The starting design was a nanobody modelled against an ABM domain-containing protein from Halieaceae, with CDR2 lying against the target's helices and strands and CDR3 running along one strand. Structures and binding outcomes here were all computed, not measured. Numbering is sequential along each chain.

Target: MIIVTGTIESSEESIEAIKGAIAELEQATRAEEGCIDYVFSVELSRPDCIRIAEKWASKEALMAHMGQPHMATFQQAIAEHPPKSLDLKFFEAEETSLG

Starting nanobody: QVQLVESGGGLVQAGGSLRLSCAVSGRTSSIIDTGWFRQAPGKEREFVAGIGGYFGYKYVADSAKGRFTISRDNAKNSVYLQMDSLKPEDTALYYCAARTDLGDAQSTDPDAYDYWGQGTQVTVSS

Computed backbone of the complex, before any changes:
């Protein structure tokens, strides 16, 4: 299983401009085979900051996602409102208990 | 496998411009990031600029910020490095590299990159 965590530093204006594109990306991505969880969230204390959380069944599913047409569409939308920074981390993981 | 072939290097006067190209072939769908590195004689390879498969995010080393621009043409499977306001200190062998393993996106560590081109020489005269 693959976990993706991310932080986008942007501006409130840019985030407002791309909210629709984010919603479309989330909807299309959640329909992909192997997508378990996929969400963009604005931080409550930093409204110019987006957190990304993703869960994928496999590396292959994640790599297939990166080539999807809706990813290219989203890339075009954010190019009109580029973020100040983007930080992504990828983890190979299994769900576990703390017992 | 991924193959990378650099081109566009050469001799240029200080203050000039040069555009490097990296033709990428093979299993290109497995690439997470593509980056440019450079190595001057007797020095370690150092990161110059990178572009991620995730959203096409671009990142540039501090020494190149404001002067170098990375871009990608997916239809041609090519990555470009536009180098402006060149300085003699930019003289190096420039490598294109690809990362296909999971880990931090936007890695600037050459050890994170799996595939490397042969390099193209850039020489900046004073």
């Amino acid at each position: 299983m693959i976990i993706v965590t991310g932080t986008i530093e942007s501006s409130e204006e840019s985030i407002e401009a791309i909210k629709g594109a984010i919603a479309e990306l989330e909807q299309a991505t959640r329909a992909e085979e192997g997508c378990i969880d996929y969400v963009f969230s604005v931080e409550l204390s930093r409204p110019d900051c987006i957190r990304i959380a993703e869960k994928w069944a496999s590396k292959e599913a994640l790599m297939a996602h990166m080539g999807q047409p809706h990813m290219a569409t989203f890339q075009q939308a954010i190019a009109e409102h580029p973020p100040k920074s983007l930080d992504l981390k990828f983890f190979e993981a299994e769900e576990t208990s703390l017992g | 496998q991924v193959q990378l072939v650099e081109s566009g290097g050469g001799l240029v006067q200080a203050g000039g411009s040069l555009r490097l190209s990296c033709a990428v072939s093979g299993r290109t769908s497995s690439i997470i990031d593509t980056g440019w590195f450079r190595q001057a004689p007797g020095k370690e390879r150092e990161f110059v600029a990178g572009i991620g498969g995730y959203f096409g995010y671009k990142y540039v080393a501090d020494s190149a910020k404001g002067r170098f621009t990375i871009s990608r043409d997916n239809a041609k499977n090519s990555v470009y490095l536009q180098m402006d306001s060149l300085k003699p200190e930019d003289t190096a062998l420039y490598y294109c590299a690809a990362r296909t393993d999971l880990g931090d996106a936007q890695s600037t560590d050459p050890d994170a990159y799996d595939y490397w081109g042969q390099g193209t020489q850039v020489t900046v005269s004073s």

In CDR2, Y54 hydrogen-bonded to target E54 and lay against H65, M66, M71 and L88. Binder F55 met target F40, M71, F74 and I78, while binder Y57 covered target P83, S85 and L86. In CDR3, A105 paired its backbone with target L88, Q106 hydrogen-bonded to the target L86 backbone, D104 formed a salt bridge with target K89, and L102 rested on target K59 and F90. From CDR1, I32 touched target M63. Each trial edited the best design so far, the baseline.

Trial 1 made Y54F, G103S, D104N and Q106F, and the variant was predicted to bind less tightly than the starting baseline. No reliable pose emerged. The edits removed the hydroxyl available to target E54, the charge facing target K89 and the amide facing target L86, so several polar losses could have contributed.

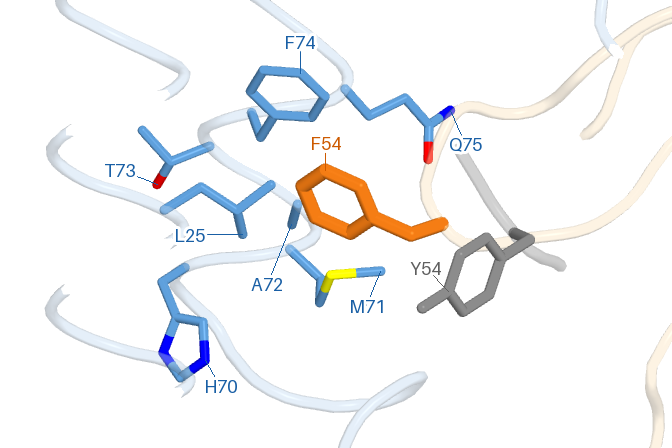
Y54F, laid onto the earlier pose, near target M71, F74 and Q75, with the old side chain gray, the new one orange and target residues blue. The close-ups each come from a single predicted structure, whose polar contacts are dashed; the text follows the consensus of the predictions, so the two can differ.

In trial 2, the predicted outcome of G103M was a loss of binding. The glycine had only grazed target K89 and F90, yet methionine left the complex without a dependable pose. Perhaps this stretch of CDR3 needed glycine's small size or backbone freedom.

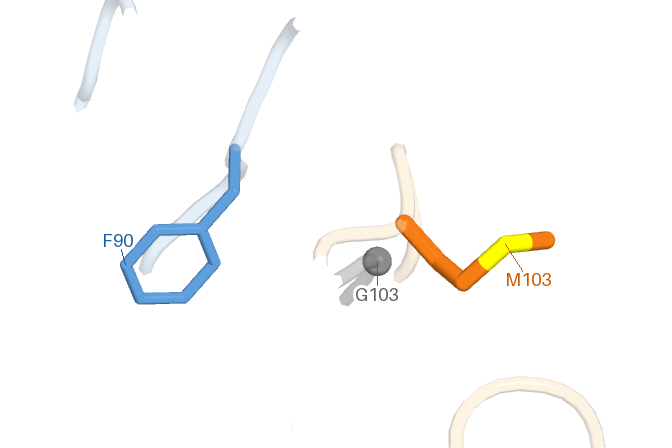
G103M beside target F90.

With I31H in trial 3, predicted affinity stayed about level with the baseline. Histidine leaned on target M63 and M66, which isoleucine had only brushed, but other contacts slipped, including binder I32 on target M63. Gains and losses may have cancelled, and the edit was not kept.

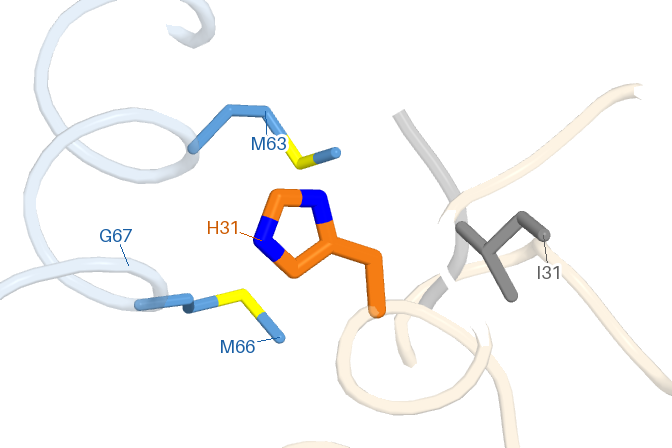
I31H with target M63, M66 and G67.

For trial 4's S29D and G53N, modelled association was favored over the baseline. Residue 29 remained on the fringe of target M63, while asparagine settled against target M66, which glycine had hardly reached. Binder Y54 also gained a hydrogen bond to target Y38 and contact with F90. Filling space beside M66 plausibly helped, though neither edit was tested alone. Both entered the baseline.

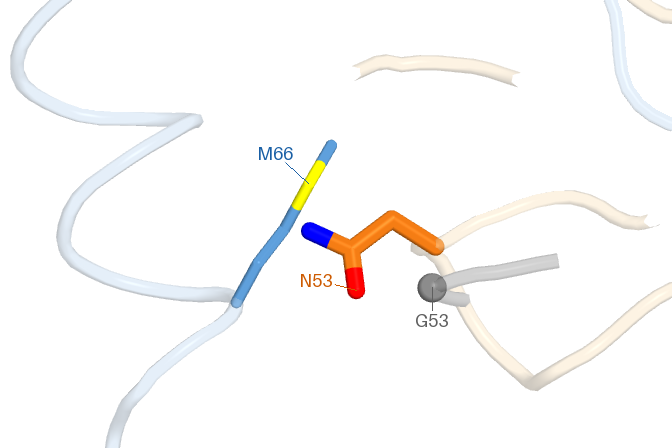
G53N next to target M66.

Trial 5 combined S30T, N53R, F55M and Y57F, and was expected to bind less tightly than this new baseline. Residues 30 and 53 kept their partners, and F57 spread toward target I8, F74, I78 and P83. However, M55 retained only target F40 from the phenylalanine's broad hydrophobic seat, and binder D104 lost its salt bridge. A flexible methionine may have filled that seat less well than a ring.

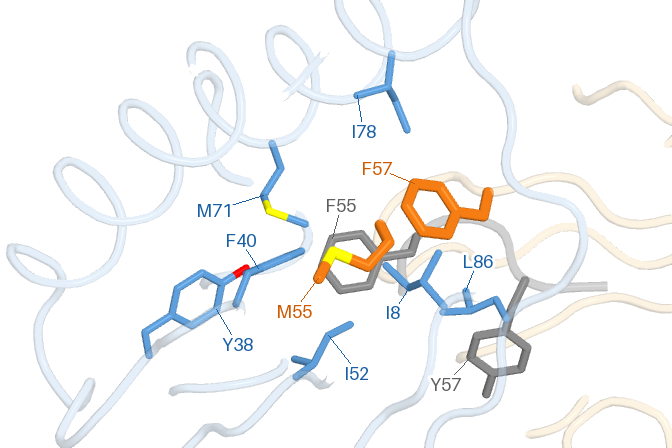
F55M and Y57F among target I8, F40, M71, I78 and L86.

The computed outcome of Y57L in trial 6 was a loss of binding. Tyrosine had been lying on target L86 and L88, whereas leucine met I78 and L86, and the nanobody shifted. Binder I32 and N53 left target M63 and M66, and binder R99 approached the similarly charged target K89. The aromatic ring had probably helped hold the orientation.

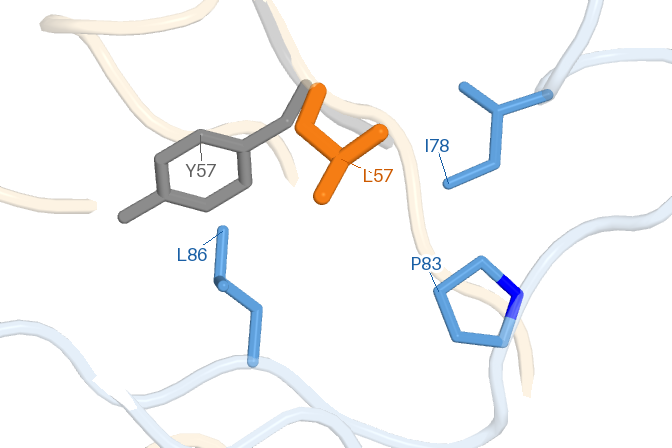
Y57L near target I78, P83 and L86, with the old binder laid onto the new pose.

Following N53W and Q106F in trial 7, predicted affinity decreased. Asparagine had rested on target M66 and glutamine had hydrogen-bonded to the target L86 backbone, a bond phenylalanine's side chain cannot make. With no trustworthy pose, the two edits' effects could not be separated.

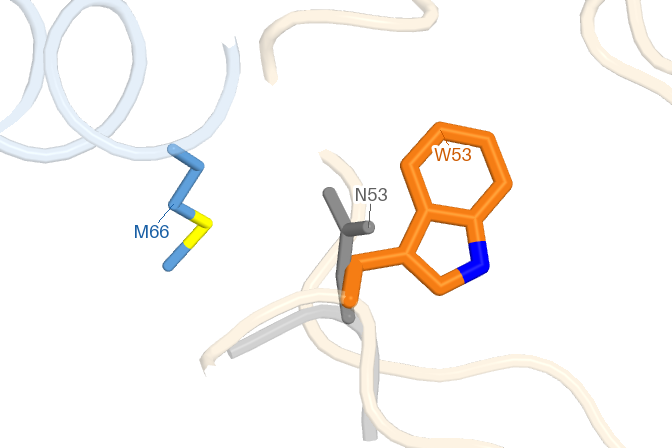
N53W beside target M66.

In trial 8, with N53G, L102I, D104N and Q106G, modelled association was strongly disfavored relative to the baseline. Again the nanobody could not be placed with confidence. The edits took away the side chains meeting target M66 and L86, neutralized the partner of target K89 and reshaped the residue on target F90, so the cost may have been cumulative.

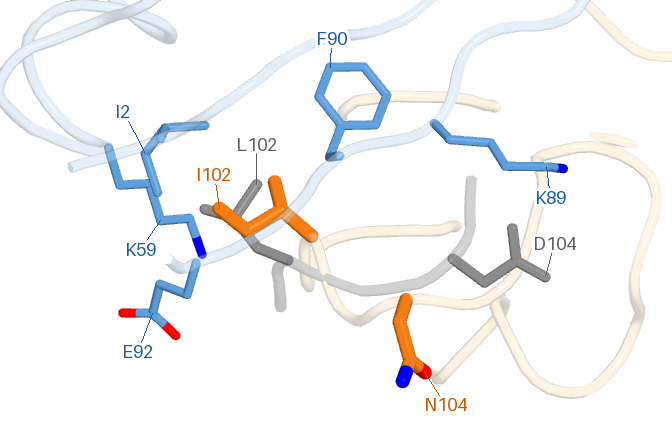
L102I and D104N with target I2, K59, K89 and F90.

The trial 9 variant, carrying I31V, Y57L, L102K and D104V, was predicted to bind less tightly than the baseline. Neither V31 nor K102 held a steady contact, although L102 had covered target I2, K59 and F90, and valine could not keep the salt bridge to target K89. L57 again met target I78 and L86 in a shifted pose, and Y57L alone had already produced a predicted loss.

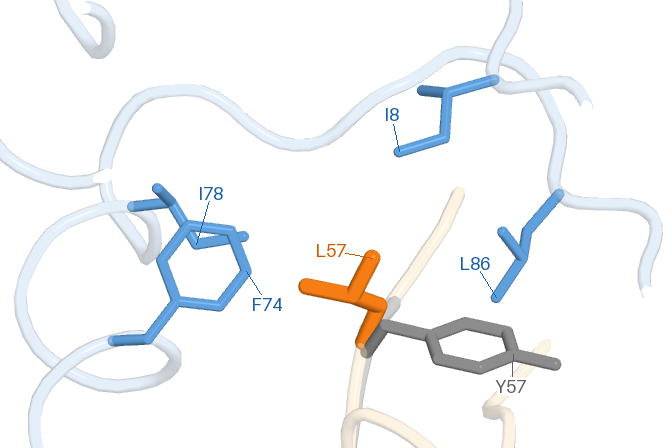
Y57L near target I8, F74, I78 and L86, with the old binder laid onto the new pose.

Trial 10 brought I32L, D33A, N53W and R99K, and the predicted outcome was a large gain in binding. Residue 32 moved from target M63 onto M66 and F90, a hydrophobic surface well suited to leucine. Residue 53 traded its contact with target M66 for a backbone hydrogen bond to target Q75, and binder Y54 added contacts with target L62 and Q75. Residues 33 and 99 had no steady target contact before or after.

Some things were given up: binder Y54 lost target Y38, and binder D104 now sat near the similarly charged target D87. Better overall seating may have outweighed this, but no single edit could be credited. All four joined the baseline, including the tryptophan that had been part of trial 7's predicted loss.

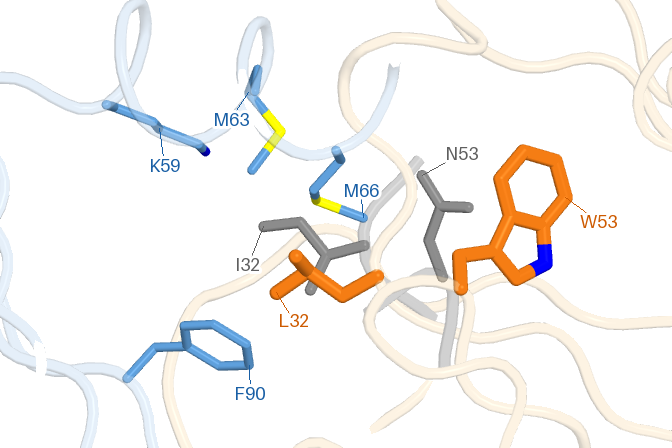
I32L and N53W with target K59, M63, M66 and F90.

After D29S and L102I in trial 11, computed affinity decreased against that baseline. Residue 29 stayed peripheral, and isoleucine kept target F90 while adding F91. The contacts did not explain the decline.

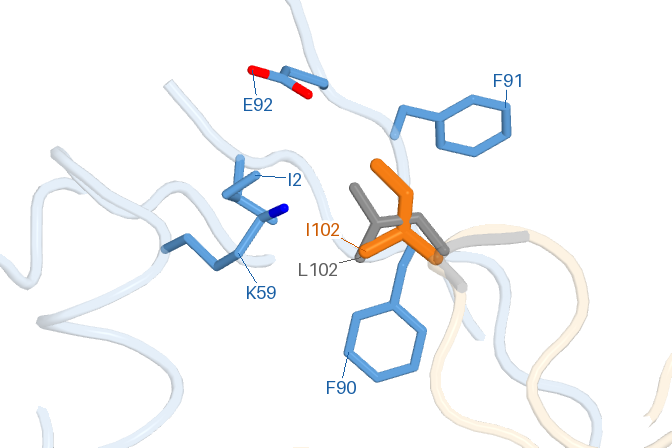
L102I near target F90, F91 and E92.

For L102Y in trial 12, predicted association was disfavored relative to the baseline. Tyrosine reached beyond target F90 to I2 and K59, but binder L32 lost target M66, and binder W53 and Q106 lost hydrogen bonds to target Q75 and L88. The larger ring seemed to gain local contact at the expense of fit elsewhere.

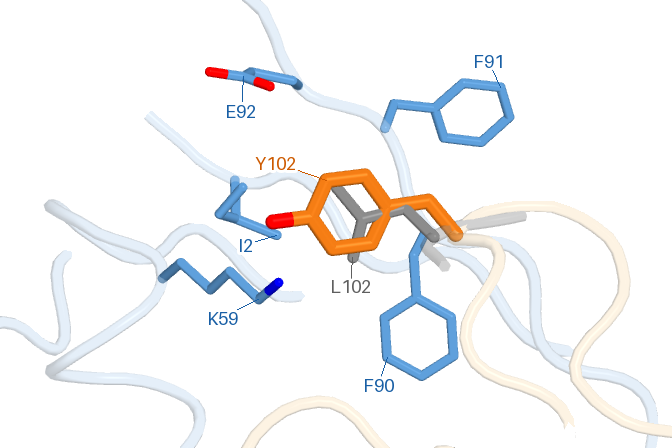
L102Y with target I2, K59 and F90.

Trial 13 made I31F, Y54D, G103Q and A105R, a variant expected to bind far less tightly than the baseline. It had no credible pose. Y54 had hydrogen-bonded to target E54 and H65 amid hydrophobic side chains, where aspartate would bring a poorly solvated charge near another acid. Binder G103 and A105 had paired their backbones with target F90 and L88, and long side chains could have crowded that pairing.

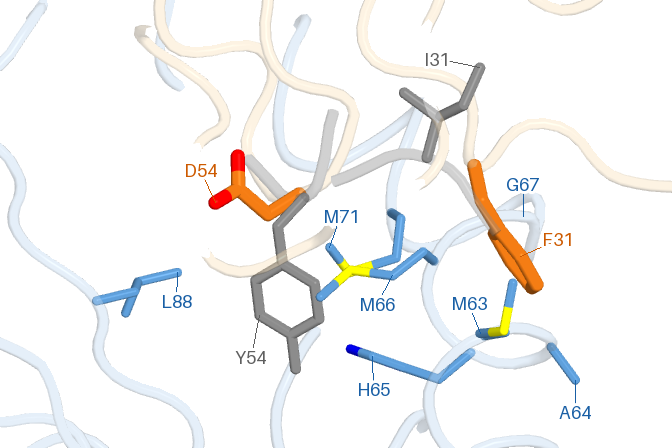
Y54D and I31F among target M63, H65, M66, M71 and L88.

The modelled outcome of S30Q, F55Y, G56Y and D104E in trial 14 was a large loss of binding. Y55 hydrogen-bonded to target Y38 and E54 but lost L86, while binder Y54 lost target L88. Y56 reached target A79, Q30 stayed marginal, and E104 remained near target D87. Burying a hydroxyl or replacing the loop glycine may have cost more than the new contacts returned.

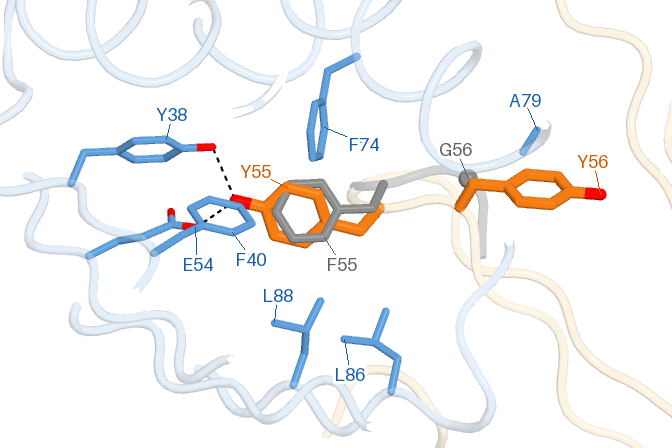
F55Y and G56Y with target Y38, F40, E54, A79 and L86.

With Y57F in trial 15, predicted affinity increased over the baseline. Phenylalanine covered target P83, S85 and L86 just as tyrosine had, so the contacts offered no clear cause. The hydroxyl had no hydrogen bond in this baseline, and removing it may have eased burial. The edit was kept, showing that its presence in trial 5's predicted loss had been a poor guide to its own effect.

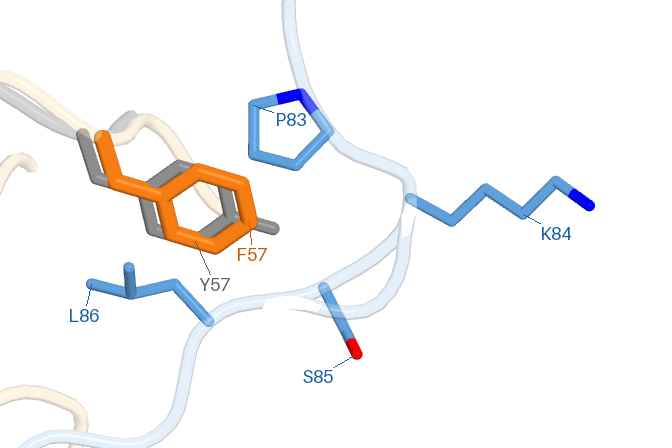
Y57F against target P83, S85 and L86.

For F55L and F57L in trial 16, computed association was strongly disfavored relative to the updated baseline. L55 kept target F74, L86 and L88 but no longer reached F40, I52 or M71, and L57 exchanged target S85 for I78. Hydrophobicity alone apparently could not replace the reach and flat faces of the rings.

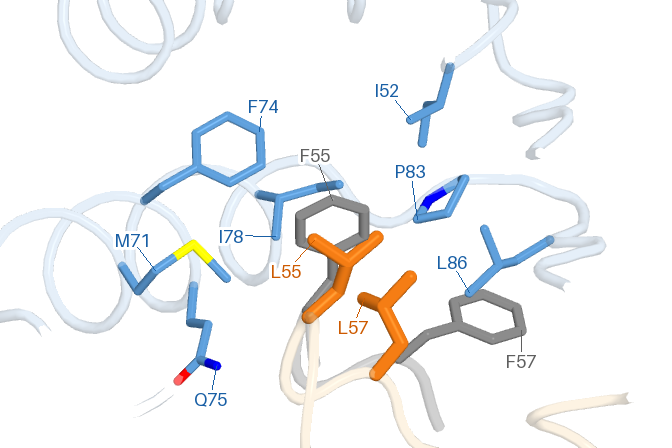
F55L and F57L among target I52, M71, F74, I78 and L86.

The L32P and A105S variant of trial 17 was predicted to bind far less tightly than the baseline. Proline gave up target M66 and F90. Serine hydrogen-bonded to target D87 and the L88 backbone, but lost alanine's backbone pairing and its snug fit on L88 and F90. Binder W53 and Y54 also let go of target Q75. The new polar bonds seemingly made poor substitutes.

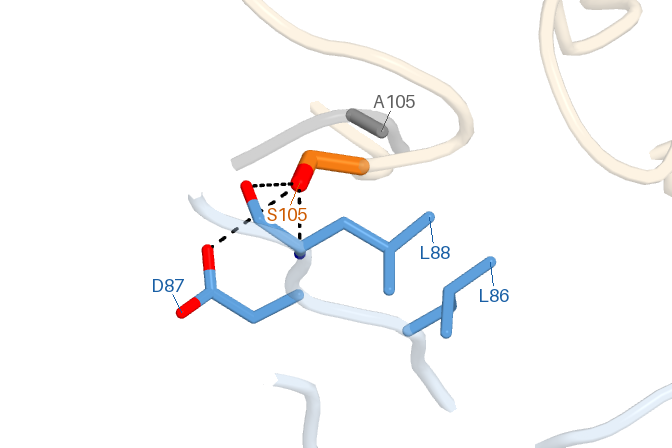
A105S near target L86, D87 and L88, with the old binder laid onto the new pose.

In trial 18, the predicted outcome of G103L and Q106V was a large loss of binding. Leucine leaned on target K89 in place of glycine's backbone bond to F90, and valine lost glutamine's hold on target L86 and L88. The nanobody shifted, and its CDR1 and CDR2 contacts changed too, suggesting that CDR3's strand pairing had helped position the other loops.

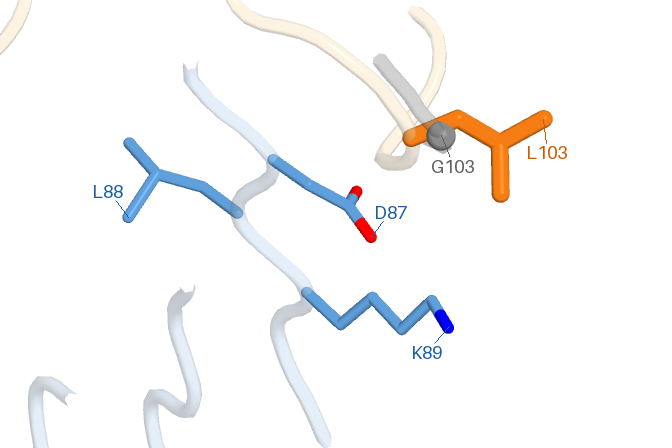
G103L near target D87, L88 and K89, with the old binder laid onto the new pose.

The best design overall came from trial 15. It carried S29D, I32L, D33A, G53W, Y57F and R99K, had a confidently modelled interface, and was predicted to bind far better than the start.

Final nanobody: QVQLVESGGGLVQAGGSLRLSCAVSGRTDSILATGWFRQAPGKEREFVAGIGWYFGFKYVADSAKGRFTISRDNAKNSVYLQMDSLKPEDTALYYCAAKTDLGDAQSTDPDAYDYWGQGTQVTVSS

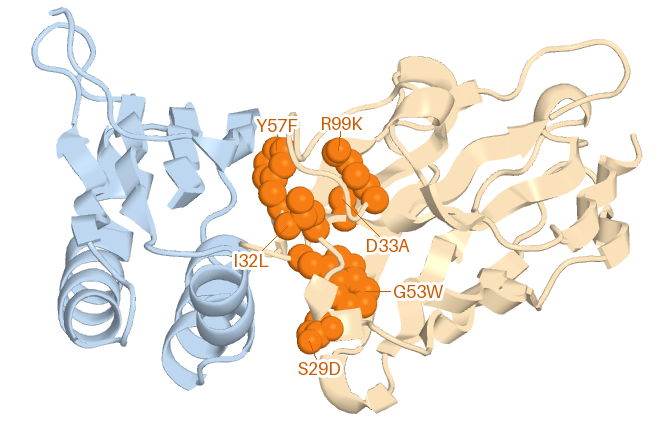
The whole final complex, with the target pale blue, the binder pale orange and side chains that differ from the start as orange spheres.

For this target, the predictions favored an aromatic CDR2. That meant tyrosine at 54, bonding to target E54 and H65 within a hydrophobic surround, phenylalanine at 55 among target F40, I52, M71, F74, L86 and L88, and phenylalanine at 57 over target P83 to L86. Leucine at 32, on target M66 and F90, and tryptophan at 53 belonged to the favored combination, though their separate contributions were unresolved.

In CDR3, they favored leucine at 102 on target F90, glycine at 103 and alanine at 105 for backbone pairing with the target strand, and glutamine at 106 to hydrogen-bond to its backbone. The ideal residue at 104 remained open, since aspartate ended up near target D87 and was never changed alone.

Single edits argued against leucine at 57, tyrosine at 102 and methionine at 103. Combined edits also cautioned, less directly, against replacing binder Y54, F55, A105 or Q106. Extra local contacts were generally not favored when they came at the cost of the aromatic seating or the strand pairing.